# Shaping a nanobody against a type II secretion chaperone

The starting design was a 116-residue nanobody that sat against the helices of a type II secretion system chaperone protein, touching it with all three CDR loops. Every structure and every change in binding described here came from computation, and none was measured.

Target sequence: MTQIYDASPKELAAMAQRYLRDGILSRATYCYERLMYLGCLRRTGYLRLALVYTKQGKDNAAERVLNRYRAIYKY

Starting nanobody: QVQLQESGGGLVQPGGSLRLSCAASGDISNILLVGWYRQSPGKQRELVATIRPSGIKDHVYSVKGRFTISRENAKNAWYLQMNSLKPEDTGVYYCHALSVDTGDSWGQGTQVTVSS

The predicted pose of the binder on its target:
């Protein structure tokens, strides 16, 4: 099992999905935030990070991520 | 997929009111954001208001104090209450939903016409 702190972007994405599925929200948050910092967070990753923040009651953080999503993927 | 159906549009005099409704069906379990957009002839579609699952609302400056987005409790229906309507509010109003699993979904739109 790859340690979260040594994980590549690809490994971080897979771990984030597993943590989210298992309800381990703090570790899912770390993985998605790390991906975002590295410039490796993809379209669905923004939505999943917003979901994770929403589940934690972190409404301001969810709003910031959704605003970034909308700025990148304009309608 | 999330399916959205708008209703409640129509012709109204300046200063009047309308209430738009948006009913959602399909895979609605992970909706992150619902919004209303509008499009006037010859113009780009523009955001009007959004609401999040927590109930947090945001309205664009031009409609603040006049329009209110809301959600029906325990239902998958959203509303836009439009008061003090002006001719510049004329356009087609679209309901939009953003879901983790299915991405963006749009309704067919409902026409709002404000004229004397």
């Amino acid at each position: 099992m790859t340690q979260i702190y040594d994980a590549s972007p690809k490994e971080l994405a897979a771990m984030a999905q597993r943590y989210l599925r298992d309800g381990i929200l703090s570790r899912a948050t770390y993985c998605y935030e790390r991906l975002m910092y590295l410039g490796c967070l993809r379209r669905t990753g923004y939505l999943r990070l917003a979901l994770v923040y929403t589940k934690q009651g972190k409404d301001n953080a969810a709003e910031r991520v959704l605003n970034r999503y909308r700025a990148i993927y304009k309608y | 997929q999330v399916q959205l159906q708008e209703s409640g549009g129509g012709l109204v005099q300046p200063g009047g009111s309308l209430r738009l409704s948006c009913a959602a069906s399909g895979d609605i379990s992970n909706i992150l954001l619902v919004g209303w957009y509008r499009q006037s002839p010859g113009k780009q579609r523009e955001l009007v208001a959004t609401i999040r699952p927590s109930g947090i609302k945001d309205h664009v400056y031009s409609v603040k104090g006049r329009f209110t987005i809301s959600r029906e409790n325990a239902k998958n229906a959203w509303y836009l209450q439009m008061n003090s309507l002006k001719p510049e509010d004329t356009g087609v109003y679209y309901c939009h939903a953003l879901s983790v699993d299915t991405g963006d979904s749009w309704g067919q739109g409902t026409q709002v016409t404000v004229s004397s």

Residues are numbered sequentially along each chain, not by an antibody scheme. The binder's L32 in CDR1, with L98 and V100 in CDR3, covered a hydrophobic patch formed by the target's L47, A50, L51 and Y69. In CDR2, R52 and I56 lay against the target's D59, while R52 also paired with its E63 and the binder's D58 sat near that same negative charge. The binder's H96, D104 and W106 gathered around the target's Y75, and D104 formed a salt bridge with its R43.

Each step mutated the running best and was compared with it. Mutations always refer to the binder.

## The CDR loops along the target's helices

Step 1 was R52K in CDR2. The arginine had lain against the target's D59 and E63, hydrogen bonding to the backbone of the first and forming a salt bridge with the second. Here is what R52K did to the binder: it lowered predicted affinity. The variant could not be placed reliably on the target. Since lysine kept the charge, a positive charge alone was evidently not what this site required.

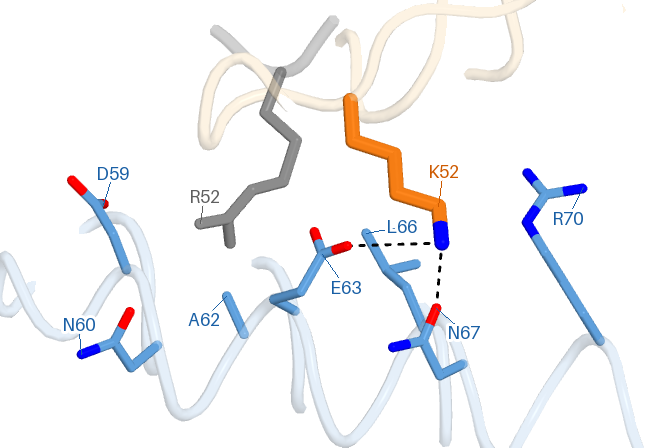
R52K near the target's D59, E63 and L66, with the old side chain in gray, the new one in orange and target residues in blue. The close-ups each come from a single predicted structure, whose polar contacts are dashed; the text follows the consensus of the predictions, so the two can differ.

Step 2 tried S99T in CDR3, where the serine only grazed the target's L47. Predicted affinity for the target was maintained, and the starting design stayed the running best. Threonine grazed L47 too, so its extra methyl group apparently found little to do. The hydrogen bond from the binder's D104 to the target's Y75 disappeared at no evident cost.

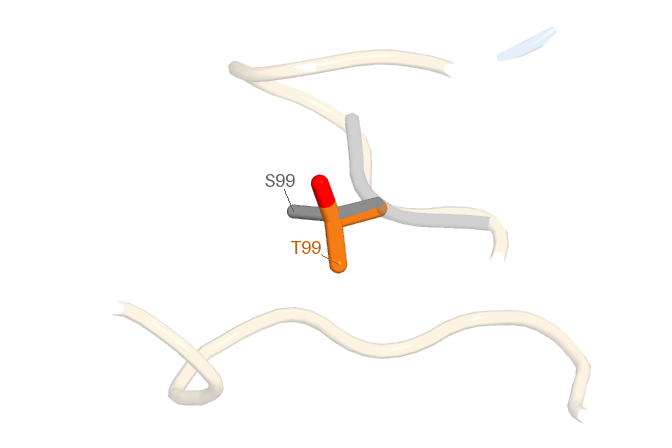
S99T, with no target residue near enough to be drawn.

Step 3 introduced V100D in CDR3, replacing a valine that rested on the target's L47 and L51. The computed effect on binding was unfavorable. No dependable bound structure emerged. A carboxylate beside leucines gives up water without gaining a partner, which may explain the loss.

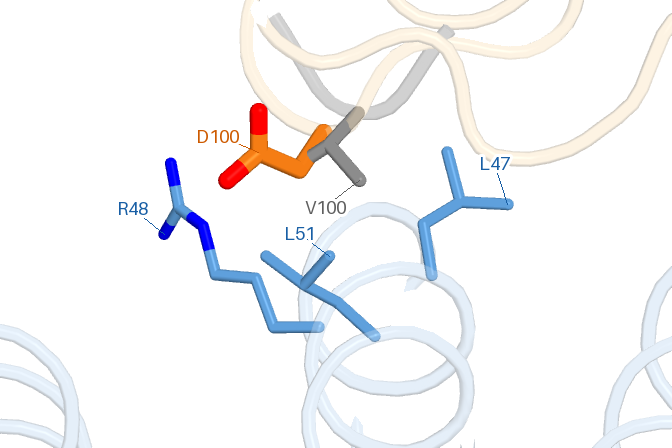
V100D beside the target's L47, R48 and L51.

Step 4 combined N30L and L32I in CDR1 with R52N in CDR2. N30 had brushed the target's L51, L32 had nestled against its L47, A50 and L51, and R52 had engaged its D59 and E63. After these mutations, the binder was expected to bind more loosely. Its position on the target became uncertain, and no single mutation could be blamed.

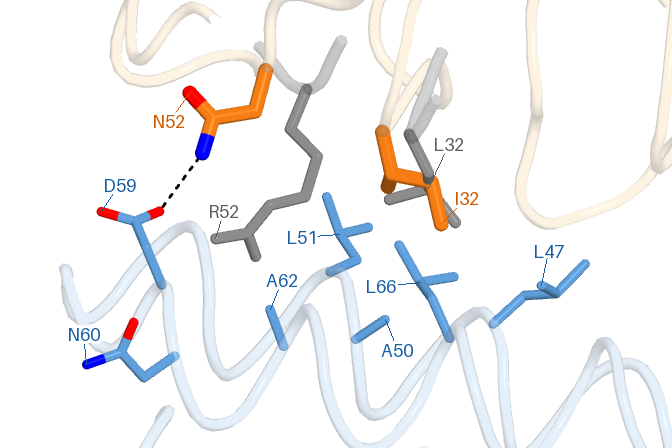
L32I and R52N among the target's L47, A50, L51, D59 and L66.

## In and around the L47–L51 patch

Step 5 made P53L in CDR2, where the proline had no consistent contact with the target. P53L improved predicted affinity and became the running best. The leucine reached the target's T54, a helical turn beyond L51, probably extending the hydrophobic contact. The gain came even though the binder's D104 lost its salt bridge to the target's R43 and its hydrogen bond to Y75.

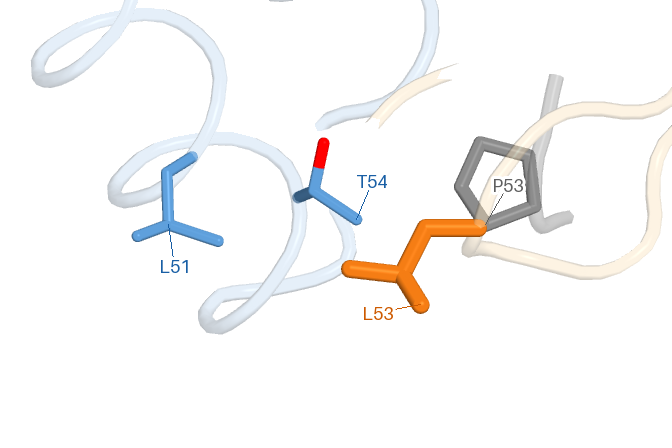
P53L next to the target's L51 and T54.

Step 6 tested L33F in CDR1. The leucine had made only glancing contact with the target's R70. The mutation sharply lowered predicted affinity, and the complex could no longer be modelled with confidence. So light a contact did not explain so large a loss, although a rigid ring may have been hard to accommodate.

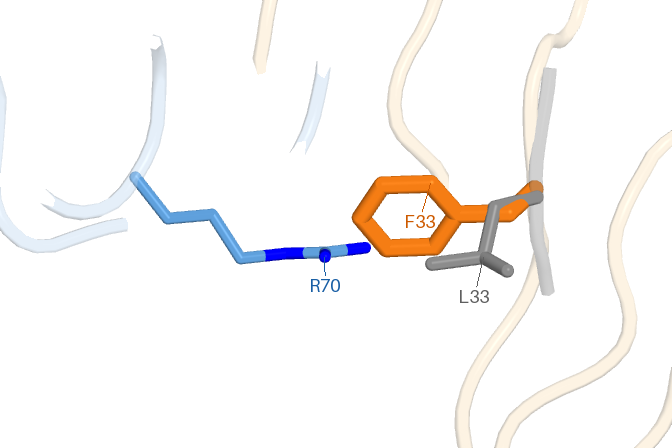
L33F near the target's R70.

Step 7 was V100S, at a valine that now touched the target's L47, R48 and L51. Computed affinity held about steady, and the mutation was not kept. Serine preserved those contacts and added a backbone hydrogen bond to R48. Elsewhere, the binder's H96 settled against the target's Y75, and D104 regained its salt bridge to R43. Set beside V100D, this suggested that the site tolerated a small polar group better than a negative charge.

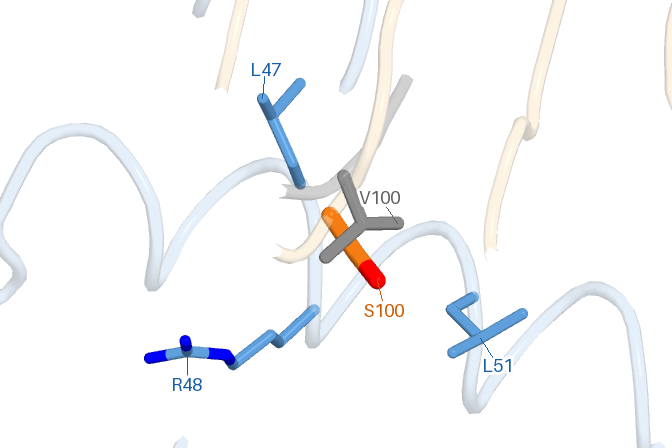
V100S with the target's L47, R48 and L51.

Step 8 repeated S99T, now with L53 in place. As before, the serine scarcely met the target's L47. This time the predicted effect was unfavorable, and the binding mode was uncertain. The contacts did not explain the difference from step 2, but a neutral result in one background had not carried over to another.

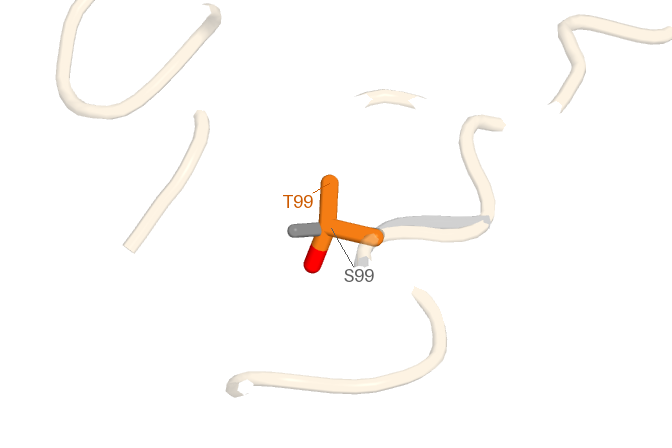
S99T, with no target residue within drawing range.

Step 9 placed L32M in CDR1, where the leucine fitted against the target's L47, A50 and L51. After L32M, the binder was predicted to bind far more loosely. No trustworthy complex was obtained. Methionine is also hydrophobic, but it is longer, unbranched and more flexible, so the patch probably depended on leucine's particular shape.

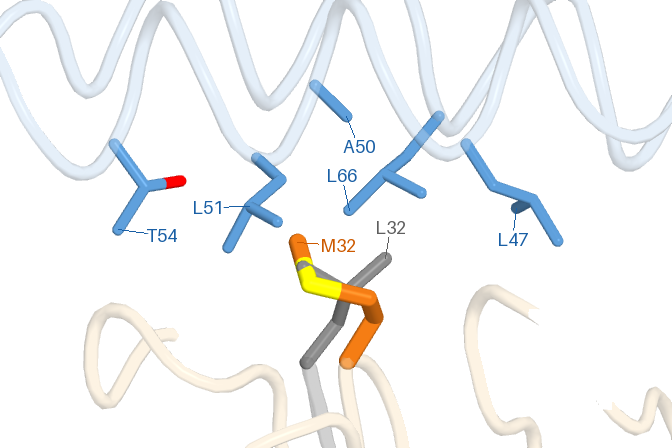
L32M amid the target's L47, A50, L51, T54 and L66.

Step 10 tried V100E, again replacing the valine that lay on the target's L47, R48 and L51. V100E greatly weakened predicted affinity and left the binder without a reliable placement. Both acidic residues had now fared poorly here, despite the nearby positive charge of R48. The neighboring leucines seemed to matter more than any chance of a salt bridge.

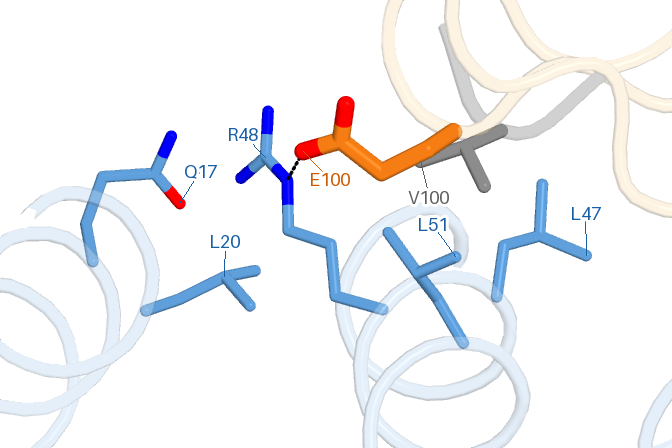
V100E near the target's L20, L47, R48 and L51.

Step 11 made L53V, shortening the CDR2 side chain that leaned on the target's T54. This lowered predicted affinity, and the bound arrangement became doubtful. Valine, like the original proline, may have been too short to reach T54 well. The running best still differed from the start only by P53L.

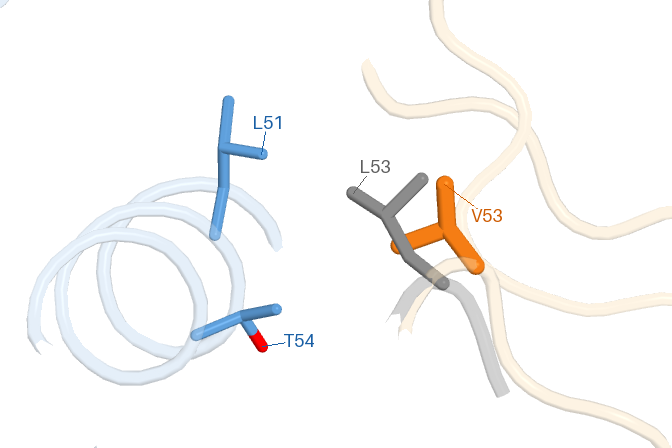
L53V beside the target's L51 and T54.

## The charged flanks at R43 and D59

Step 12 introduced G103Y in CDR3. The glycine had only skimmed the target's R43 and Y69. Predicted affinity improved, and G103Y joined the running best. The tyrosine lay across the target's R43, T44 and L47 and hydrogen bonded to the backbone of T44, plausibly filling space that glycine had left empty. The binder's V100 also gained a backbone hydrogen bond to T44, and D104 paired with R43 again, while L32 slipped off the target's A50.

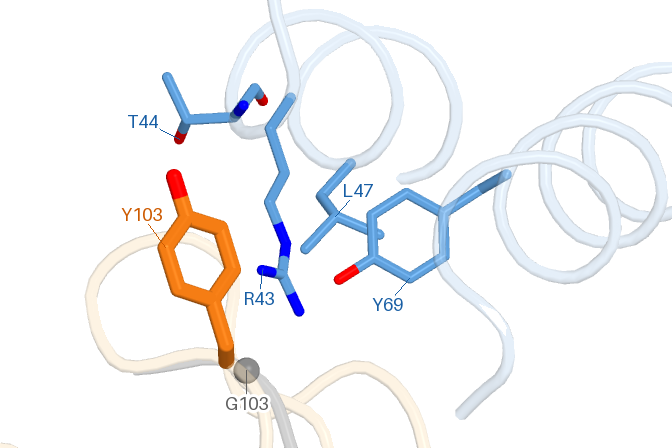
G103Y against the target's R43, T44, L47 and Y69.

Step 13 was R52T. In the running best, the arginine hydrogen bonded to the backbone of the target's D59 and rested on E63, without its original salt bridge. The computed effect was strongly favorable, and R52T was carried forward.

Threonine kept the contact with E63 and gave up the hydrogen bond. The binder's L32 now reached the target's L66, L33 settled on R70, and S54 met D59, although D104 drew away from Y75. A compact side chain may have let CDR1 and CDR2 seat more closely, which the long lysine would not have done. Asparagine had appeared only alongside other mutations, so it did not test this idea.

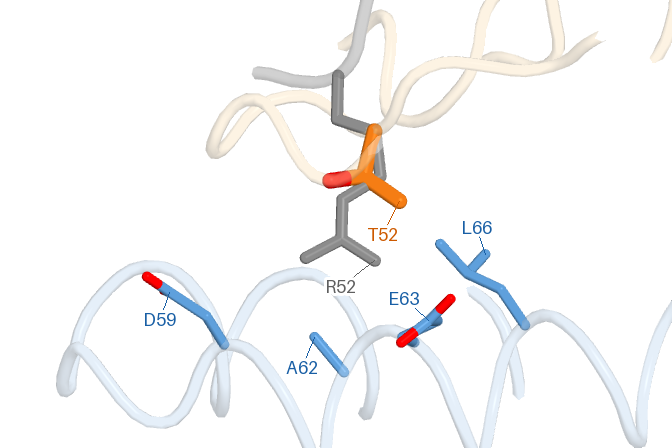
R52T near the target's D59, A62, E63 and L66.

## The C-terminal end and the CDR3 rim

Step 14 tested L33R, replacing the leucine that now lay on the target's R70. After L33R, the binder was expected to bind more loosely, and the mutation was set aside. The arginine touched the target's L66 and hydrogen bonded to the backbones of L66 and Y75, but it brought a positive charge close to R70. The binder's Y37 lost contact with Y75 as D104 regained it. Repulsion and the lost packing may have outweighed the new hydrogen bonds in this background.

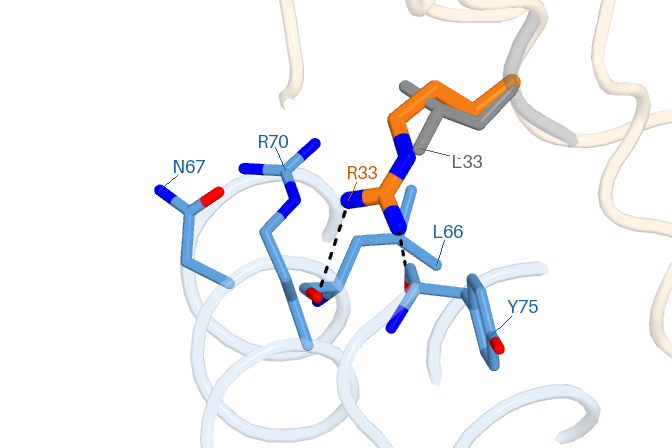
L33R with the target's L66, N67, R70 and Y75.

Step 15 made D101E in CDR3, where the aspartate formed a salt bridge with the target's R48. D101E left predicted affinity essentially as it was, and it was not adopted. The longer glutamate hardly touched R48, which suggested that this salt bridge contributed little. Charge pairs exposed to water often do.

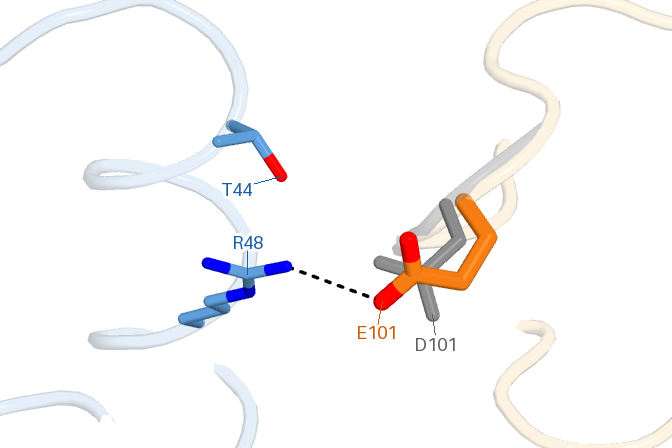
D101E near the target's T44 and R48.

Step 16 combined L33R in CDR1 with V100I and D104S in CDR3. L33 had rested on the target's R70, V100 on its L47 and L51, and D104 had paired with its R43. Together the mutations raised predicted affinity, and all three entered the running best.

R33 again hydrogen bonded to the backbones of the target's L66 and Y75, and this time it lay against R70 as well as L66, despite the like charge. I100 touched L51, while S104 gave up the salt bridge and only brushed Y75. The binder's D58 came near the target's like-charged E63. Because L33R alone had lowered predicted affinity in the same design, the gain seemed to need one or both CDR3 mutations. Neither was tried separately, so the credit could not be divided.

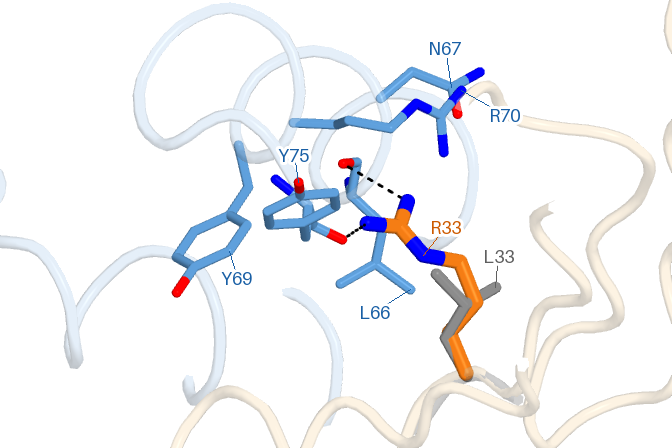
L33R, as part of the combined mutation, near the target's L66, Y69, R70 and Y75.

Step 17 tried R33Y. The arginine had bridged the backbones of the target's L66 and Y75 while lying against L66 and R70. Predicted affinity worsened greatly. Tyrosine kept only the L66 contact. The binder's H96 also left the target's Y75, and neither a new hydrogen bond from S54 to D59 nor closer contact between S104 and Y75 made up for the losses. Together with L33F, this suggested that aromatic rings fitted position 33 poorly.

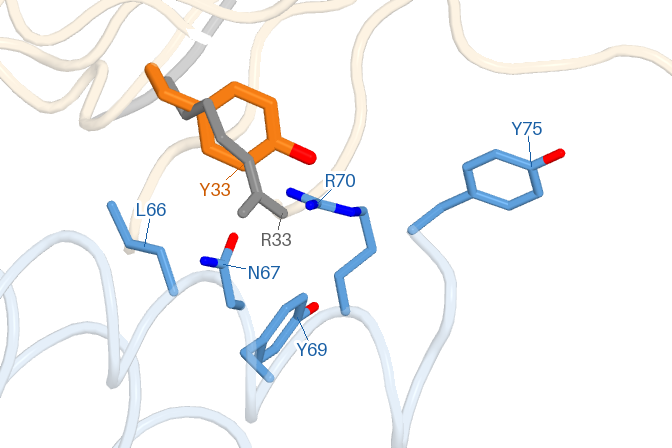
R33Y beside the target's L66, N67, R70 and Y75.

Step 18 was H96D in CDR3, where the histidine rested against the target's Y75. Its computed effect on binding was strongly unfavorable. Aspartate hydrogen bonded to Y75, but the binder's Y37 lost contact with that residue, R33 with the target's R70, and T52 with its E63. The histidine ring probably supported packing well beyond its own site, which a small charged group could not replace.

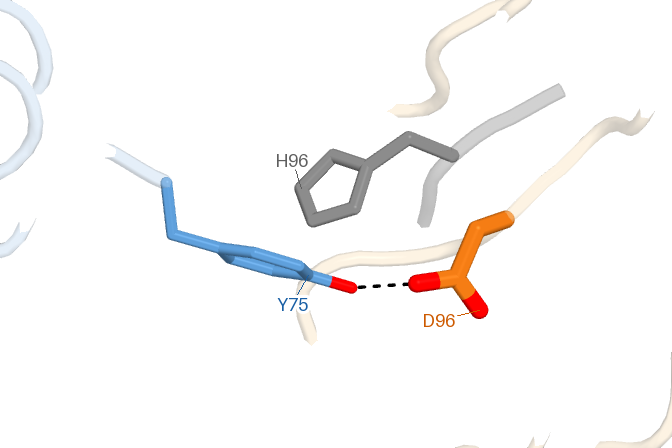
H96D next to the target's Y75.

Step 19 made Y103L, at the tyrosine spanning the target's R43, T44 and L47. After Y103L, the binder was predicted to bind more loosely. Leucine touched only R43. The binder's R33 lost its contact with the target's R70 and its hydrogen bond to Y75, while the binder's own framework L47 met R70 and S104 hydrogen bonded to the backbone of Y75. Like glycine, leucine seemed unable to cover the surface that the broad ring had occupied.

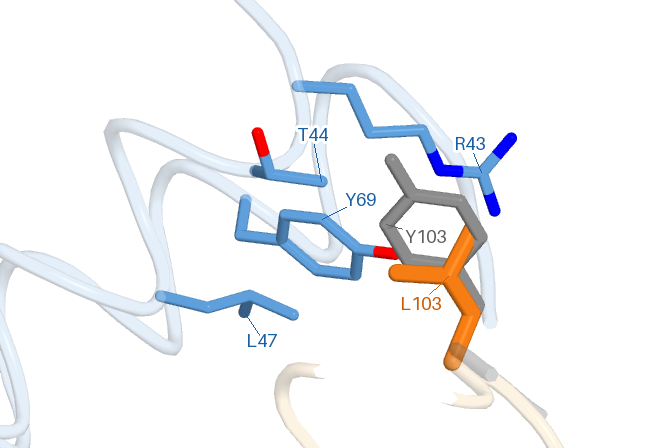
Y103L with the target's R43, T44, L47 and Y69.

## The interface as a whole

The overall best was the design from step 16, carrying L33R, R52T, P53L, V100I, G103Y and D104S. It was predicted to bind far better than the starting nanobody, and its interface was modelled with confidence.

Final nanobody: QVQLQESGGGLVQPGGSLRLSCAASGDISNILRVGWYRQSPGKQRELVATITLSGIKDHVYSVKGRFTISRENAKNAWYLQMNSLKPEDTGVYYCHALSIDTYSSWGQGTQVTVSS

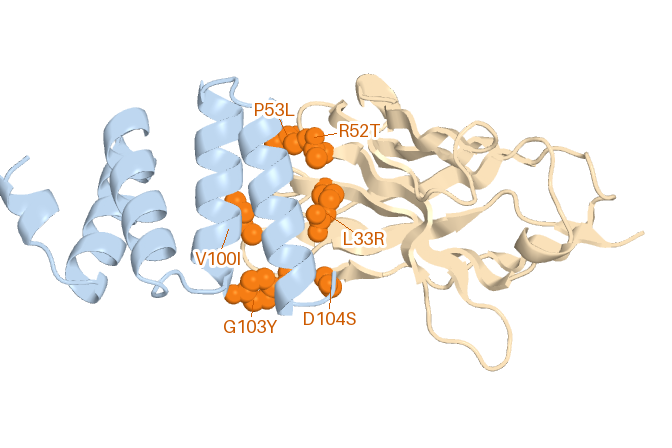
The final complex, with the target in pale blue, the binder in pale orange and the side chains that differ from the start as orange spheres.

The predictions favored a binder that covered the target's hydrophobic surface with well-fitting side chains. At the center, they favored leucine at binder position 32, against the target's L47, L51 and L66, accompanied by L98 on L47 and Y69 and an uncharged residue at 100 beside L51. At the edges, they favored a leucine at 53 long enough to reach the target's T54, a compact threonine at 52 against E63, and a tyrosine at 103 across R43, T44 and L47. The target's Y75 was held by the rings of the binder's Y37, H96 and W106, of which only H96 was tested. Arginine at 33 was favored only in company with V100I and D104S.

The predictions disfavored acidic residues at binder position 100, aspartate at 96, aromatic rings at 33, methionine at 32, lysine at 52 and smaller replacements at 53 or 103. Threonine at 99 offered nothing. Salt bridges to the target's R43, R48 and E63 each appeared dispensable, so on this surface the predictions favored close packing over added charge pairs.